The surface that this binder covered belonged to a toxin from Cnuibacter physcomitrellae. It ran from a few strands, across a loop and along a helix, with a hydrophobic patch in the middle and charged side chains around the rim. The binder was a helical miniprotein of 68 residues.

The target sequence: MGRTYWVQSAAKHGVAREDVMHVVDRPELVIRDFDPPRPPSTGRVDLYVGHTADGTLLEVLLDVDAVAERVTVFHAMPLRRSIAERAIRMARERQ

The starting binder sequence: DEPMSASDFAELIRRALKELTAGNPRLRERMERMMRRMQSKYPKMSEAEIMSAYSRLLKEIMRLLKEA

Computed backbone of the complex, before any changes:
Amino acid sequence: MGRTYWVQSAAKHGVAREDVMHVVDRPELVIRDFDPPRPPSTGRVDLYVGHTADGTLLEVLLDVDAVAERVTVFHAMPLRRSIAERAIRMARERQ
Amino acid sequence: DEPMSASDFAELIRRALKELTAGNPRLRERMERMMRRMQSKYPKMSEAEIMSAYSRLLKEIMRLLKEA
């Protein structure tokens, strides 16, 4: 099992960690390699879309370092339309 | 850039399902049967549950496309 790390940017929009973990555990949609790596990290940036226990839709970005077995949450906020549209387009194009 | 509601996201998924099954009549028929069964339950489902049902259907259709 890898470990989950949290940077300050993950809290920027006031989303509680338990809400983020609910989405990560029960995602509605996962898009791997959603954005390019964030220097200096070389980790894969994955998008998780899902809803909290009370029904709020979130977008969550994870920096995934499979070699180190480490996942870092660096972004979480209410799901934006542009992100949802991009995610669905990417899922379709990868078929 | 505006927040997206659960119903808006479900509609985006619904549109994607139509596009994914275009040109595959057997898969489209299967997707439509699954959707009709799902939709018969909507009067008893929350907006979040309906969105989740569309997400599950999308995942299943994409899986079936890979197997073809």

Every structure and outcome here was computed, each effect coming from a comparison of predicted interfaces, and none was measured.

At the start, the binder's opening residues lay along the target's Leu79 to Ser82, with Glu2 and Met4 making backbone hydrogen bonds. On the binder's first helix, Phe9 and Leu12 covered the hydrophobic patch, which included the target's Leu57, Ala84 and Ile88, while Glu19 formed a salt bridge with the target's Arg92. The binder's third helix stretched from the target's His51 and Glu28 to its Gln95.

The first trial, P3I, made predicted binding stronger. Pro3, in the binder's opening loop, had only grazed the target's Leu79. Isoleucine rested against the target's Pro78, and the binder's Met4 gained a contact with the target's Arg80. A branched hydrocarbon side chain probably reached nonpolar surface that the compact proline ring could not. The edit was carried forward.

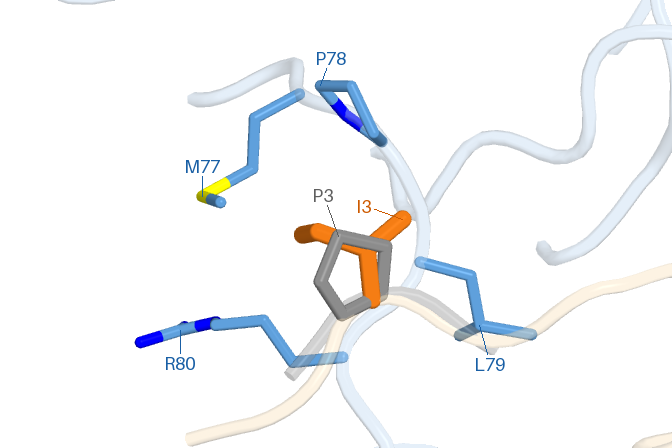
P3I beside the target's Pro78 and Leu79, with the old side chain in gray, the new one in orange and target residues in blue. Dashes in these pictures mark polar contacts in a single prediction; the discussion ignores those that don't recur across predictions.

Following S55R, the binder was expected to bind far less tightly than the best design so far. Ser55, on the third helix, had hydrogen-bonded to the target's Glu28. Arginine might seem a natural partner for a glutamate, but it merely lay against it, with no hydrogen bond or salt bridge. The binder's Ser52 also lost its bond to Glu28, Lys59 its bond to the backbone of the target's Pro27, and Phe9 its contact with the target's Ile88. The long side chain seemed to crowd a close-fitting polar site, and the serine stayed.

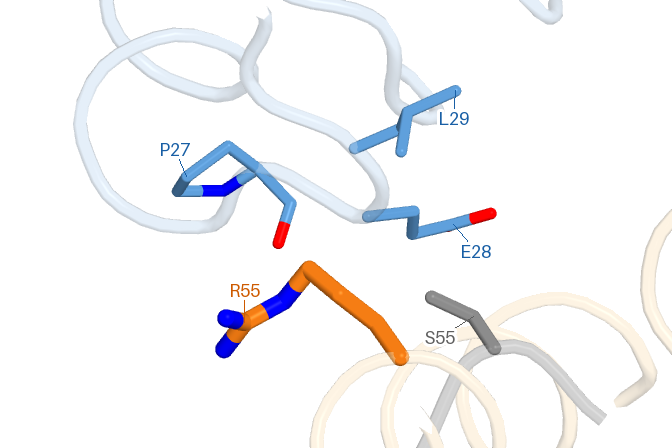
S55R with the target's Pro27, Glu28 and Leu29.

With S52N, one turn earlier on that helix, modelled binding suffered. Asparagine kept the serine's hydrogen bond to the target's Glu28 and added some packing there. However, the binder's Lys59 lost its bond to the backbone of Glu28, and Met4 came away from the target's Ala84. Preserving the local bond was apparently not enough when contacts elsewhere slipped, and the edit was dropped.

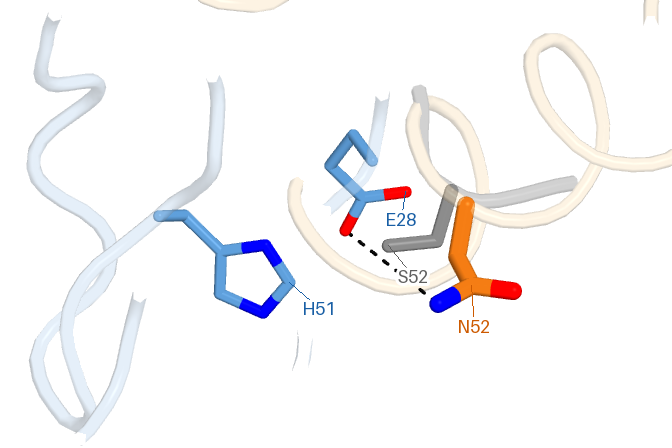
S52N near the target's Glu28 and His51.

S52L made predicted binding weaker as well. Leucine has no polar group to offer the target's Glu28, and it settled against the target's His51 instead. The binder's Lys59 still touched Glu28 but no longer bonded to its backbone, and Met4 lost the target's Arg80. The new packing probably did not repay the lost hydrogen bonds, so Ser52 remained.

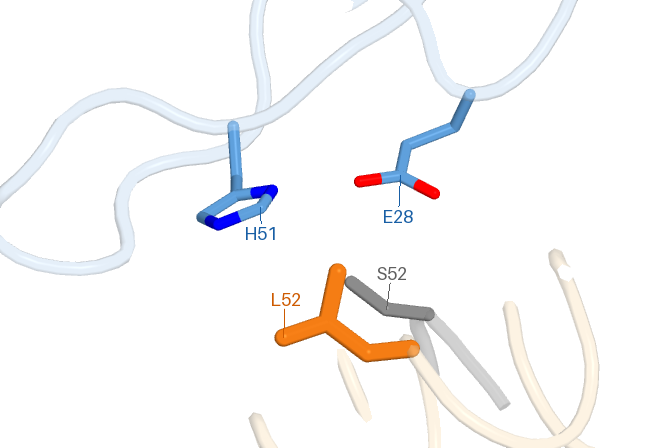
S52L near the target's Glu28 and His51.

Following L20R, the binder was predicted to hold the target much less tightly. Leu20, on the first helix, had leaned on the target's Arg92 and Gln95, and arginine reached both too. But the binder's Glu19 lost its packing against Arg92, Met4 its contact with the target's Ala84, and Lys59 its bond to the backbone of the target's Glu28. A positive charge placed beside Arg92 was a plausible cause, and the leucine was retained.

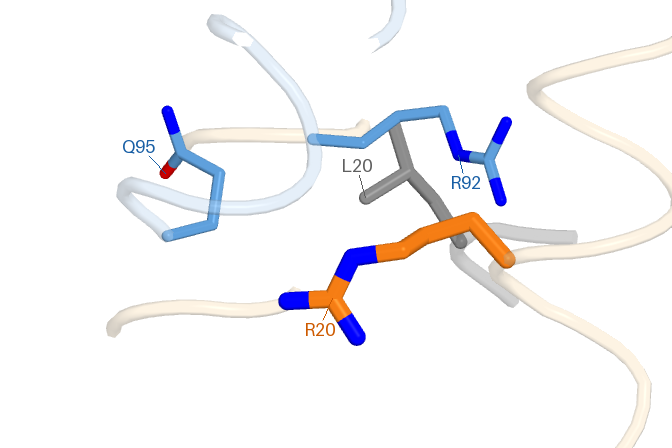
L20R with the target's Arg92 and Gln95.

As for E19D, next door, computed binding was essentially unaffected. Aspartate is one carbon shorter than glutamate, yet it kept both the packing and the salt bridge with the target's Arg92, whose flexible side chain could presumably meet either acid. With nothing gained, Glu19 stayed.

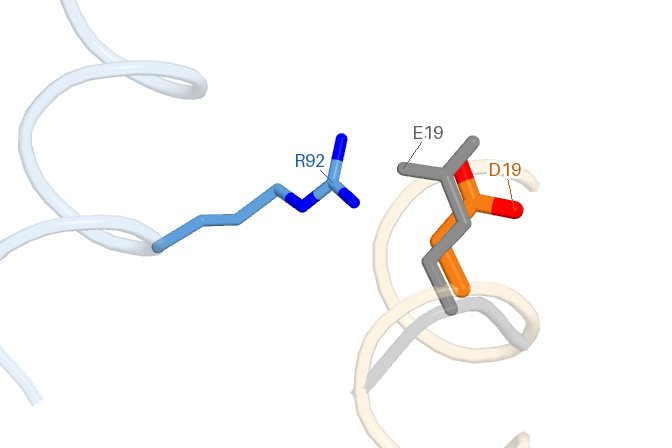
E19D facing the target's Arg92.

A6P made modelled binding stronger. Ala6, near the beginning of the first helix, had hardly reached the target's Leu57, whereas proline sat against it. Proline disrupts the middle of a helix but is often comfortable in the first turn, and here its ring probably added hydrophobic contact while steadying the backbone. The best design so far now carried P3I+A6P.

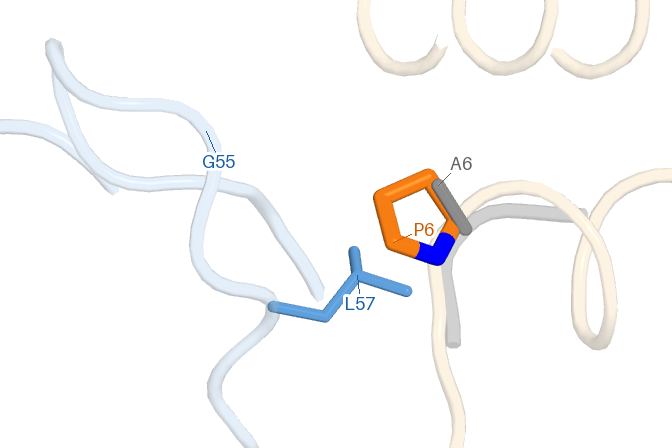
A6P beside the target's Gly55 and Leu57.

After M62L, the binder was expected to bind about as tightly as the best design so far. Methionine and leucine, at this spot on the third helix, both lay against the target's Ala91 and Gln95. Either medium-sized hydrophobic side chain seemed adequate, and the edit was not adopted.

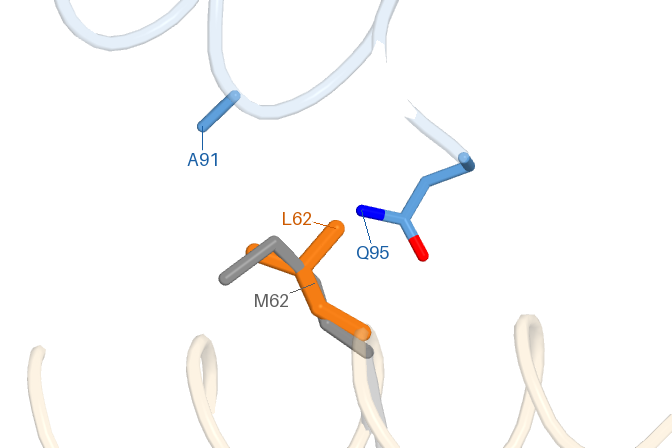
M62L with the target's Ala91 and Gln95.

In the case of F9L, predicted binding was largely unaffected. The binder's Phe9 had spanned the target's Val49, Leu57, Leu79, Ala84 and Ile88, while the smaller leucine kept only Leu57. The contacts did not explain why so much could be lost at so little cost. Phe9 was kept.

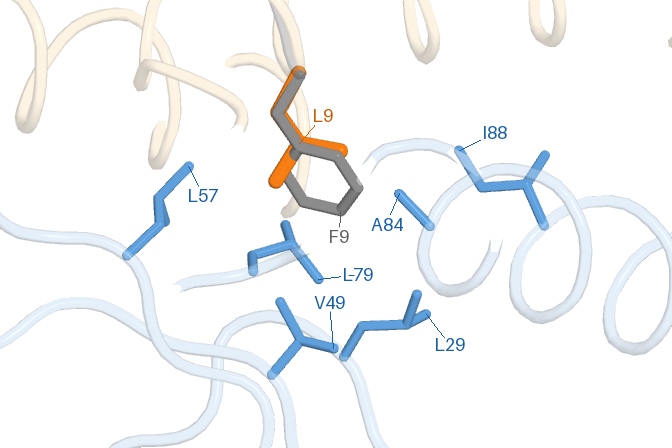
F9L over the target's Val49, Leu57, Leu79, Ala84 and Ile88.

A16N+M51L made computed binding far weaker. On the first helix, Ala16 had just brushed the target's Ile88 and Arg92; asparagine pressed against both and hydrogen-bonded to Arg92. On the third, leucine kept Met51's contacts with the target's His51 and Leu57 but lost Glu28. The binder's Asp8 gained a salt bridge to the target's Arg81, while Asp1 lost its bond to that residue's backbone, and Met4 and Pro6 lost the target's Arg80 and Leu57, respectively. A polar amide against Ile88 or the branched leucine could have unsettled the fit, but neither was tested alone, and both were discarded.

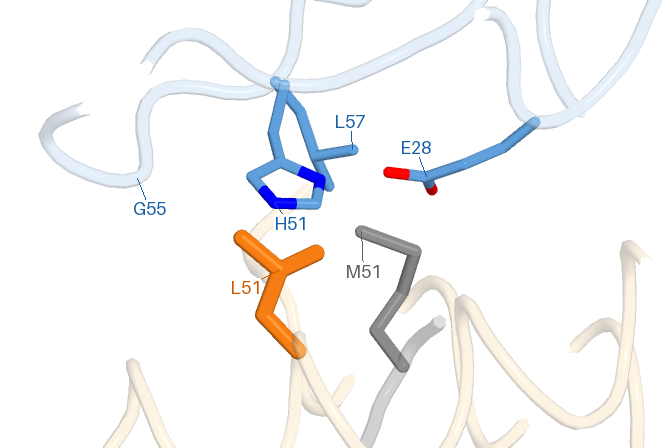
M51L among the target's Glu28, His51, Gly55 and Leu57.

Following L65V, the binder was predicted to bind about as well as the best design so far. Leu65, near the end of the third helix, had only skimmed the target's Gln95, and valine made no lasting contact with the target. The binder's Met4 and Leu20 also lost the target's Ala84 and Arg92, respectively. This outlying position seemed to contribute little, and it was left as leucine.

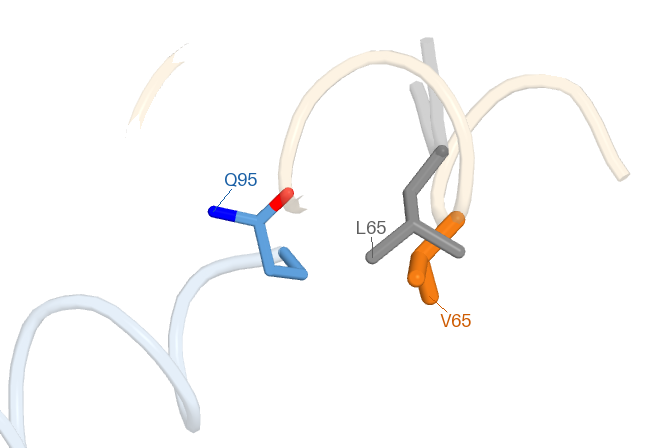
L65V near the target's Gln95.

With P6Y+F9S, predicted binding suffered greatly. The binder's Pro6 had rested on the target's Leu57, and Phe9 had covered the hydrophobic patch. The edited binder could not be placed on the target with confidence, so its new contacts were unknown. Serine may have left the patch bare, or tyrosine may have been too bulky, but the blame could not be divided. Neither edit survived.

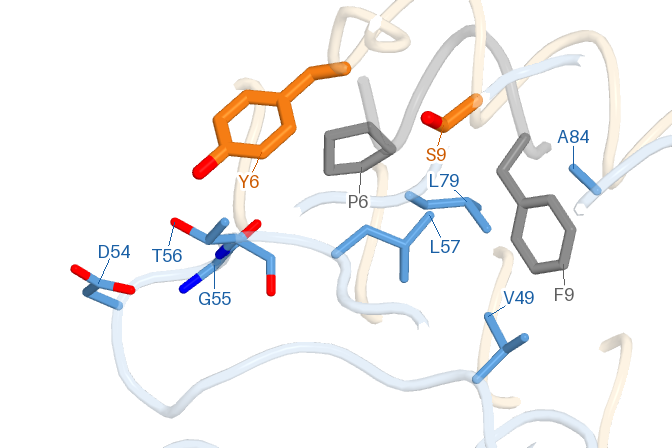
P6Y+F9S with the target's Val49, Gly55, Leu57, Leu79 and Ala84.

A48V+L58F, both on the third helix, made predicted binding stronger. Ala48 had touched the target's His51, and valine extended that contact to Gly55. Leu58 had scarcely met the target's Ile88, whereas phenylalanine lay against both Ile88 and Ala91. The binder's Leu65 now reached the target's Gln95, although Phe9 lost the target's Ile88 and Ser52 its hydrogen bond to the target's His51. The larger hydrophobic side chains probably filled spare room at the interface, though neither could be credited alone. Both joined the best design so far.

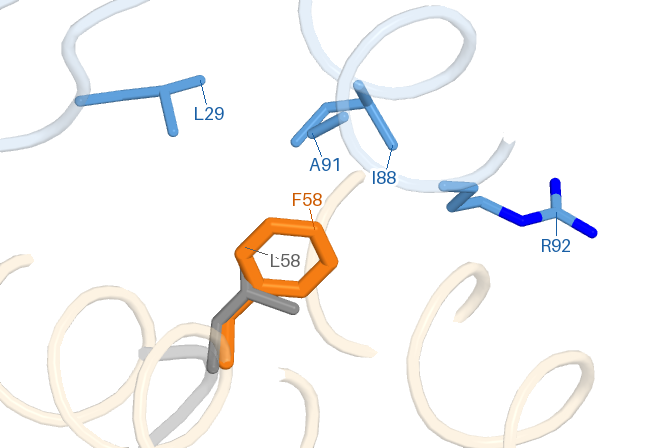
L58F with the target's Leu29, Ile88, Ala91 and Arg92.

After F58M, the binder was expected to bind about as tightly as that updated design. Methionine gave up the ring's contacts with the target's Ile88 and Ala91 and only brushed Leu29. The binder's Ser55 gained a hydrogen bond to the backbone of the target's Glu28, while Leu65 lost the target's Gln95. The new bond may have offset the lost packing; in any case, an aromatic ring did not appear essential here. Phe58 stayed.

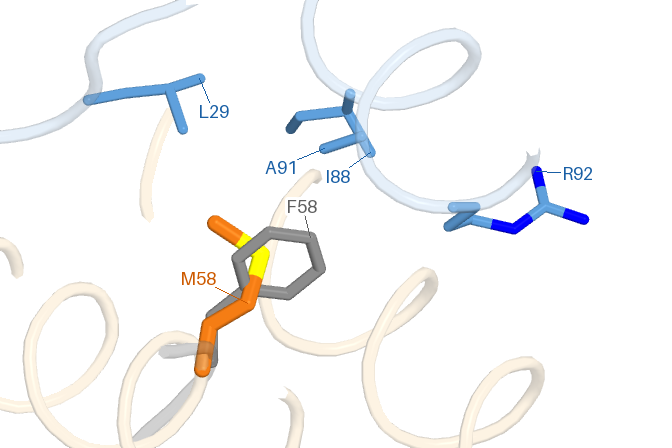
F58M with the target's Leu29, Ile88, Ala91 and Arg92.

When F9L was tried on this newer background, modelled binding was again about the same. Leucine held on to the target's Leu57 and let go of Val49, Leu79 and Ala84. The repeat suggested that a smaller hydrophobic side chain could serve at this position, though it offered no advantage and was not taken up.

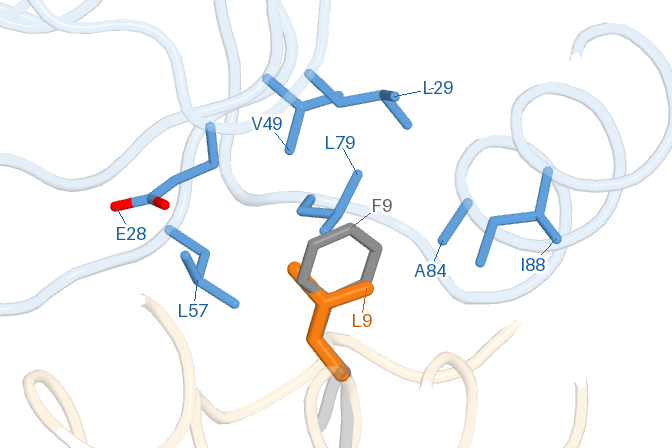
F9L with the target's Val49, Leu57, Leu79 and Ala84.

S52H+M62L made predicted binding no different to speak of. Histidine kept Ser52's hydrogen bond to the target's Glu28 and also lay against it. Leucine kept Met62's contact with the target's Gln95 and added Ala91. Since M62L alone had been neutral earlier, histidine was probably tolerated, so size alone could not explain the setbacks at binder position 52. Asparagine had made the same local contacts, but unlike histidine it came with losses elsewhere. The pair was not kept.

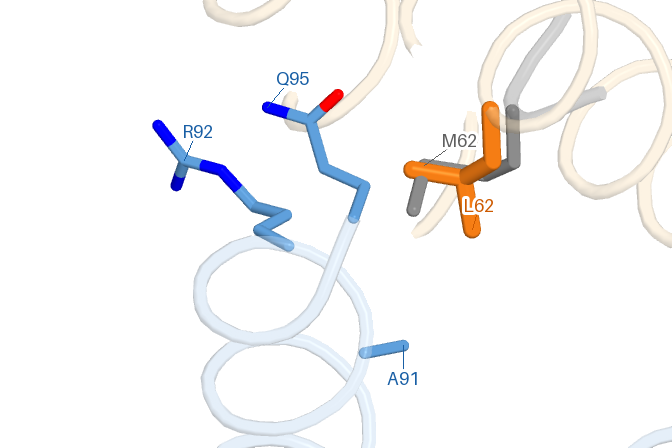
M62L with the target's Ala91, Arg92 and Gln95.

Following M4L, the binder was predicted to bind about as tightly as the best design so far. Leucine, in the opening loop, preserved the backbone hydrogen bond to the target's Leu79 and the packing on Leu79 and Arg81, while losing Arg80 and Ala84. A backbone bond does not depend on a particular side chain, which may be why the swap was tolerated. Met4 remained.

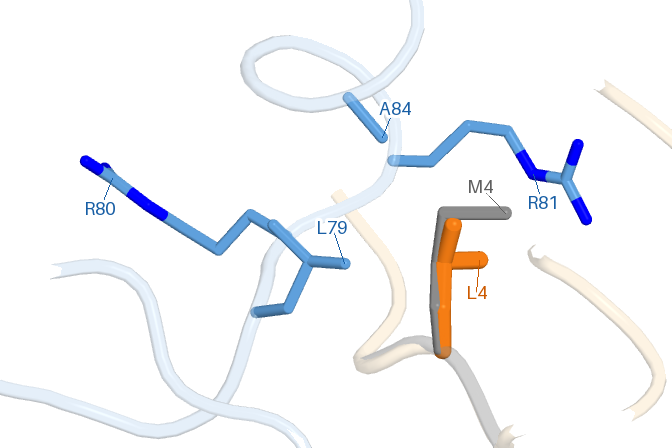
M4L along the target's Leu79, Arg80, Arg81 and Ala84.

As for P6K+L20I, computed binding suffered. Lysine traded Pro6's contact with the target's Leu57 for a hydrogen bond to the backbone of Gly55, while isoleucine touched the target's Arg92 just as Leu20 had. The binder's Asp8 gained a salt bridge to the target's Arg81, but Asp1 lost its bond to that residue's backbone, and Met4 and Val48 lost the target's Ala84 and Gly55, respectively. Giving up the proline was a plausible cause, given its earlier benefit, but isoleucine could not be ruled out. Both edits were dropped.

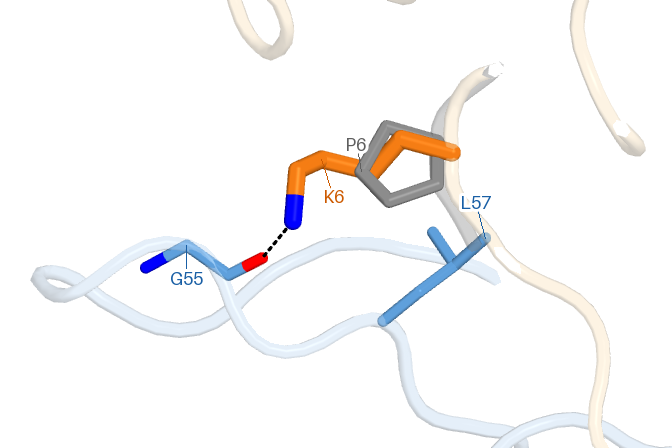
P6K beside the target's Gly55 and Leu57.

The best design overall therefore carried P3I+A6P+A48V+L58F. It was predicted to bind far better than the starting design, and its interface was modelled with confidence.

The final binder sequence: DEIMSPSDFAELIRRALKELTAGNPRLRERMERMMRRMQSKYPKMSEVEIMSAYSRLFKEIMRLLKEA

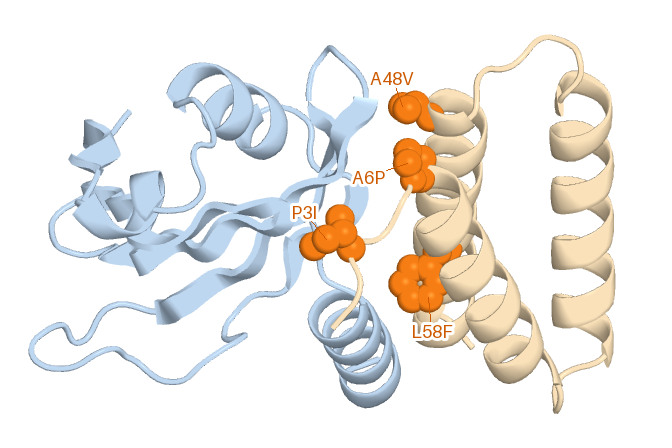
The whole final complex, with the target in pale blue, the binder in pale orange and the side chains that differ from the start as orange spheres.

What did this target want from a binder? The predictions favored keeping the backbone pairing of binder residues 2 and 4 with the target's Arg81 and Leu79, and building hydrophobic contact around it: isoleucine at binder position 3 against Pro78, and proline at 6 against Leu57. They also favored valine at 48, by the target's His51 and Gly55, together with phenylalanine at 58, over its Ile88 and Ala91. Binder positions 4, 9, 58 and 62 each accepted a second hydrophobic side chain, and 65 mattered little.

At the polar rim, the predictions favored serines at binder positions 52 and 55 bonding to the target's Glu28, with histidine apparently acceptable at 52 and Lys59 holding the nearby backbone. Beside the target's Arg92, either acid served at binder position 19, with leucine at 20. They argued against arginine at 20 or 55, against asparagine or leucine at 52, and against the pairs A16N+M51L, P6Y+F9S and P6K+L20I. Throughout, the predictions favored added nonpolar contact that left most of the existing hydrogen bonds in place.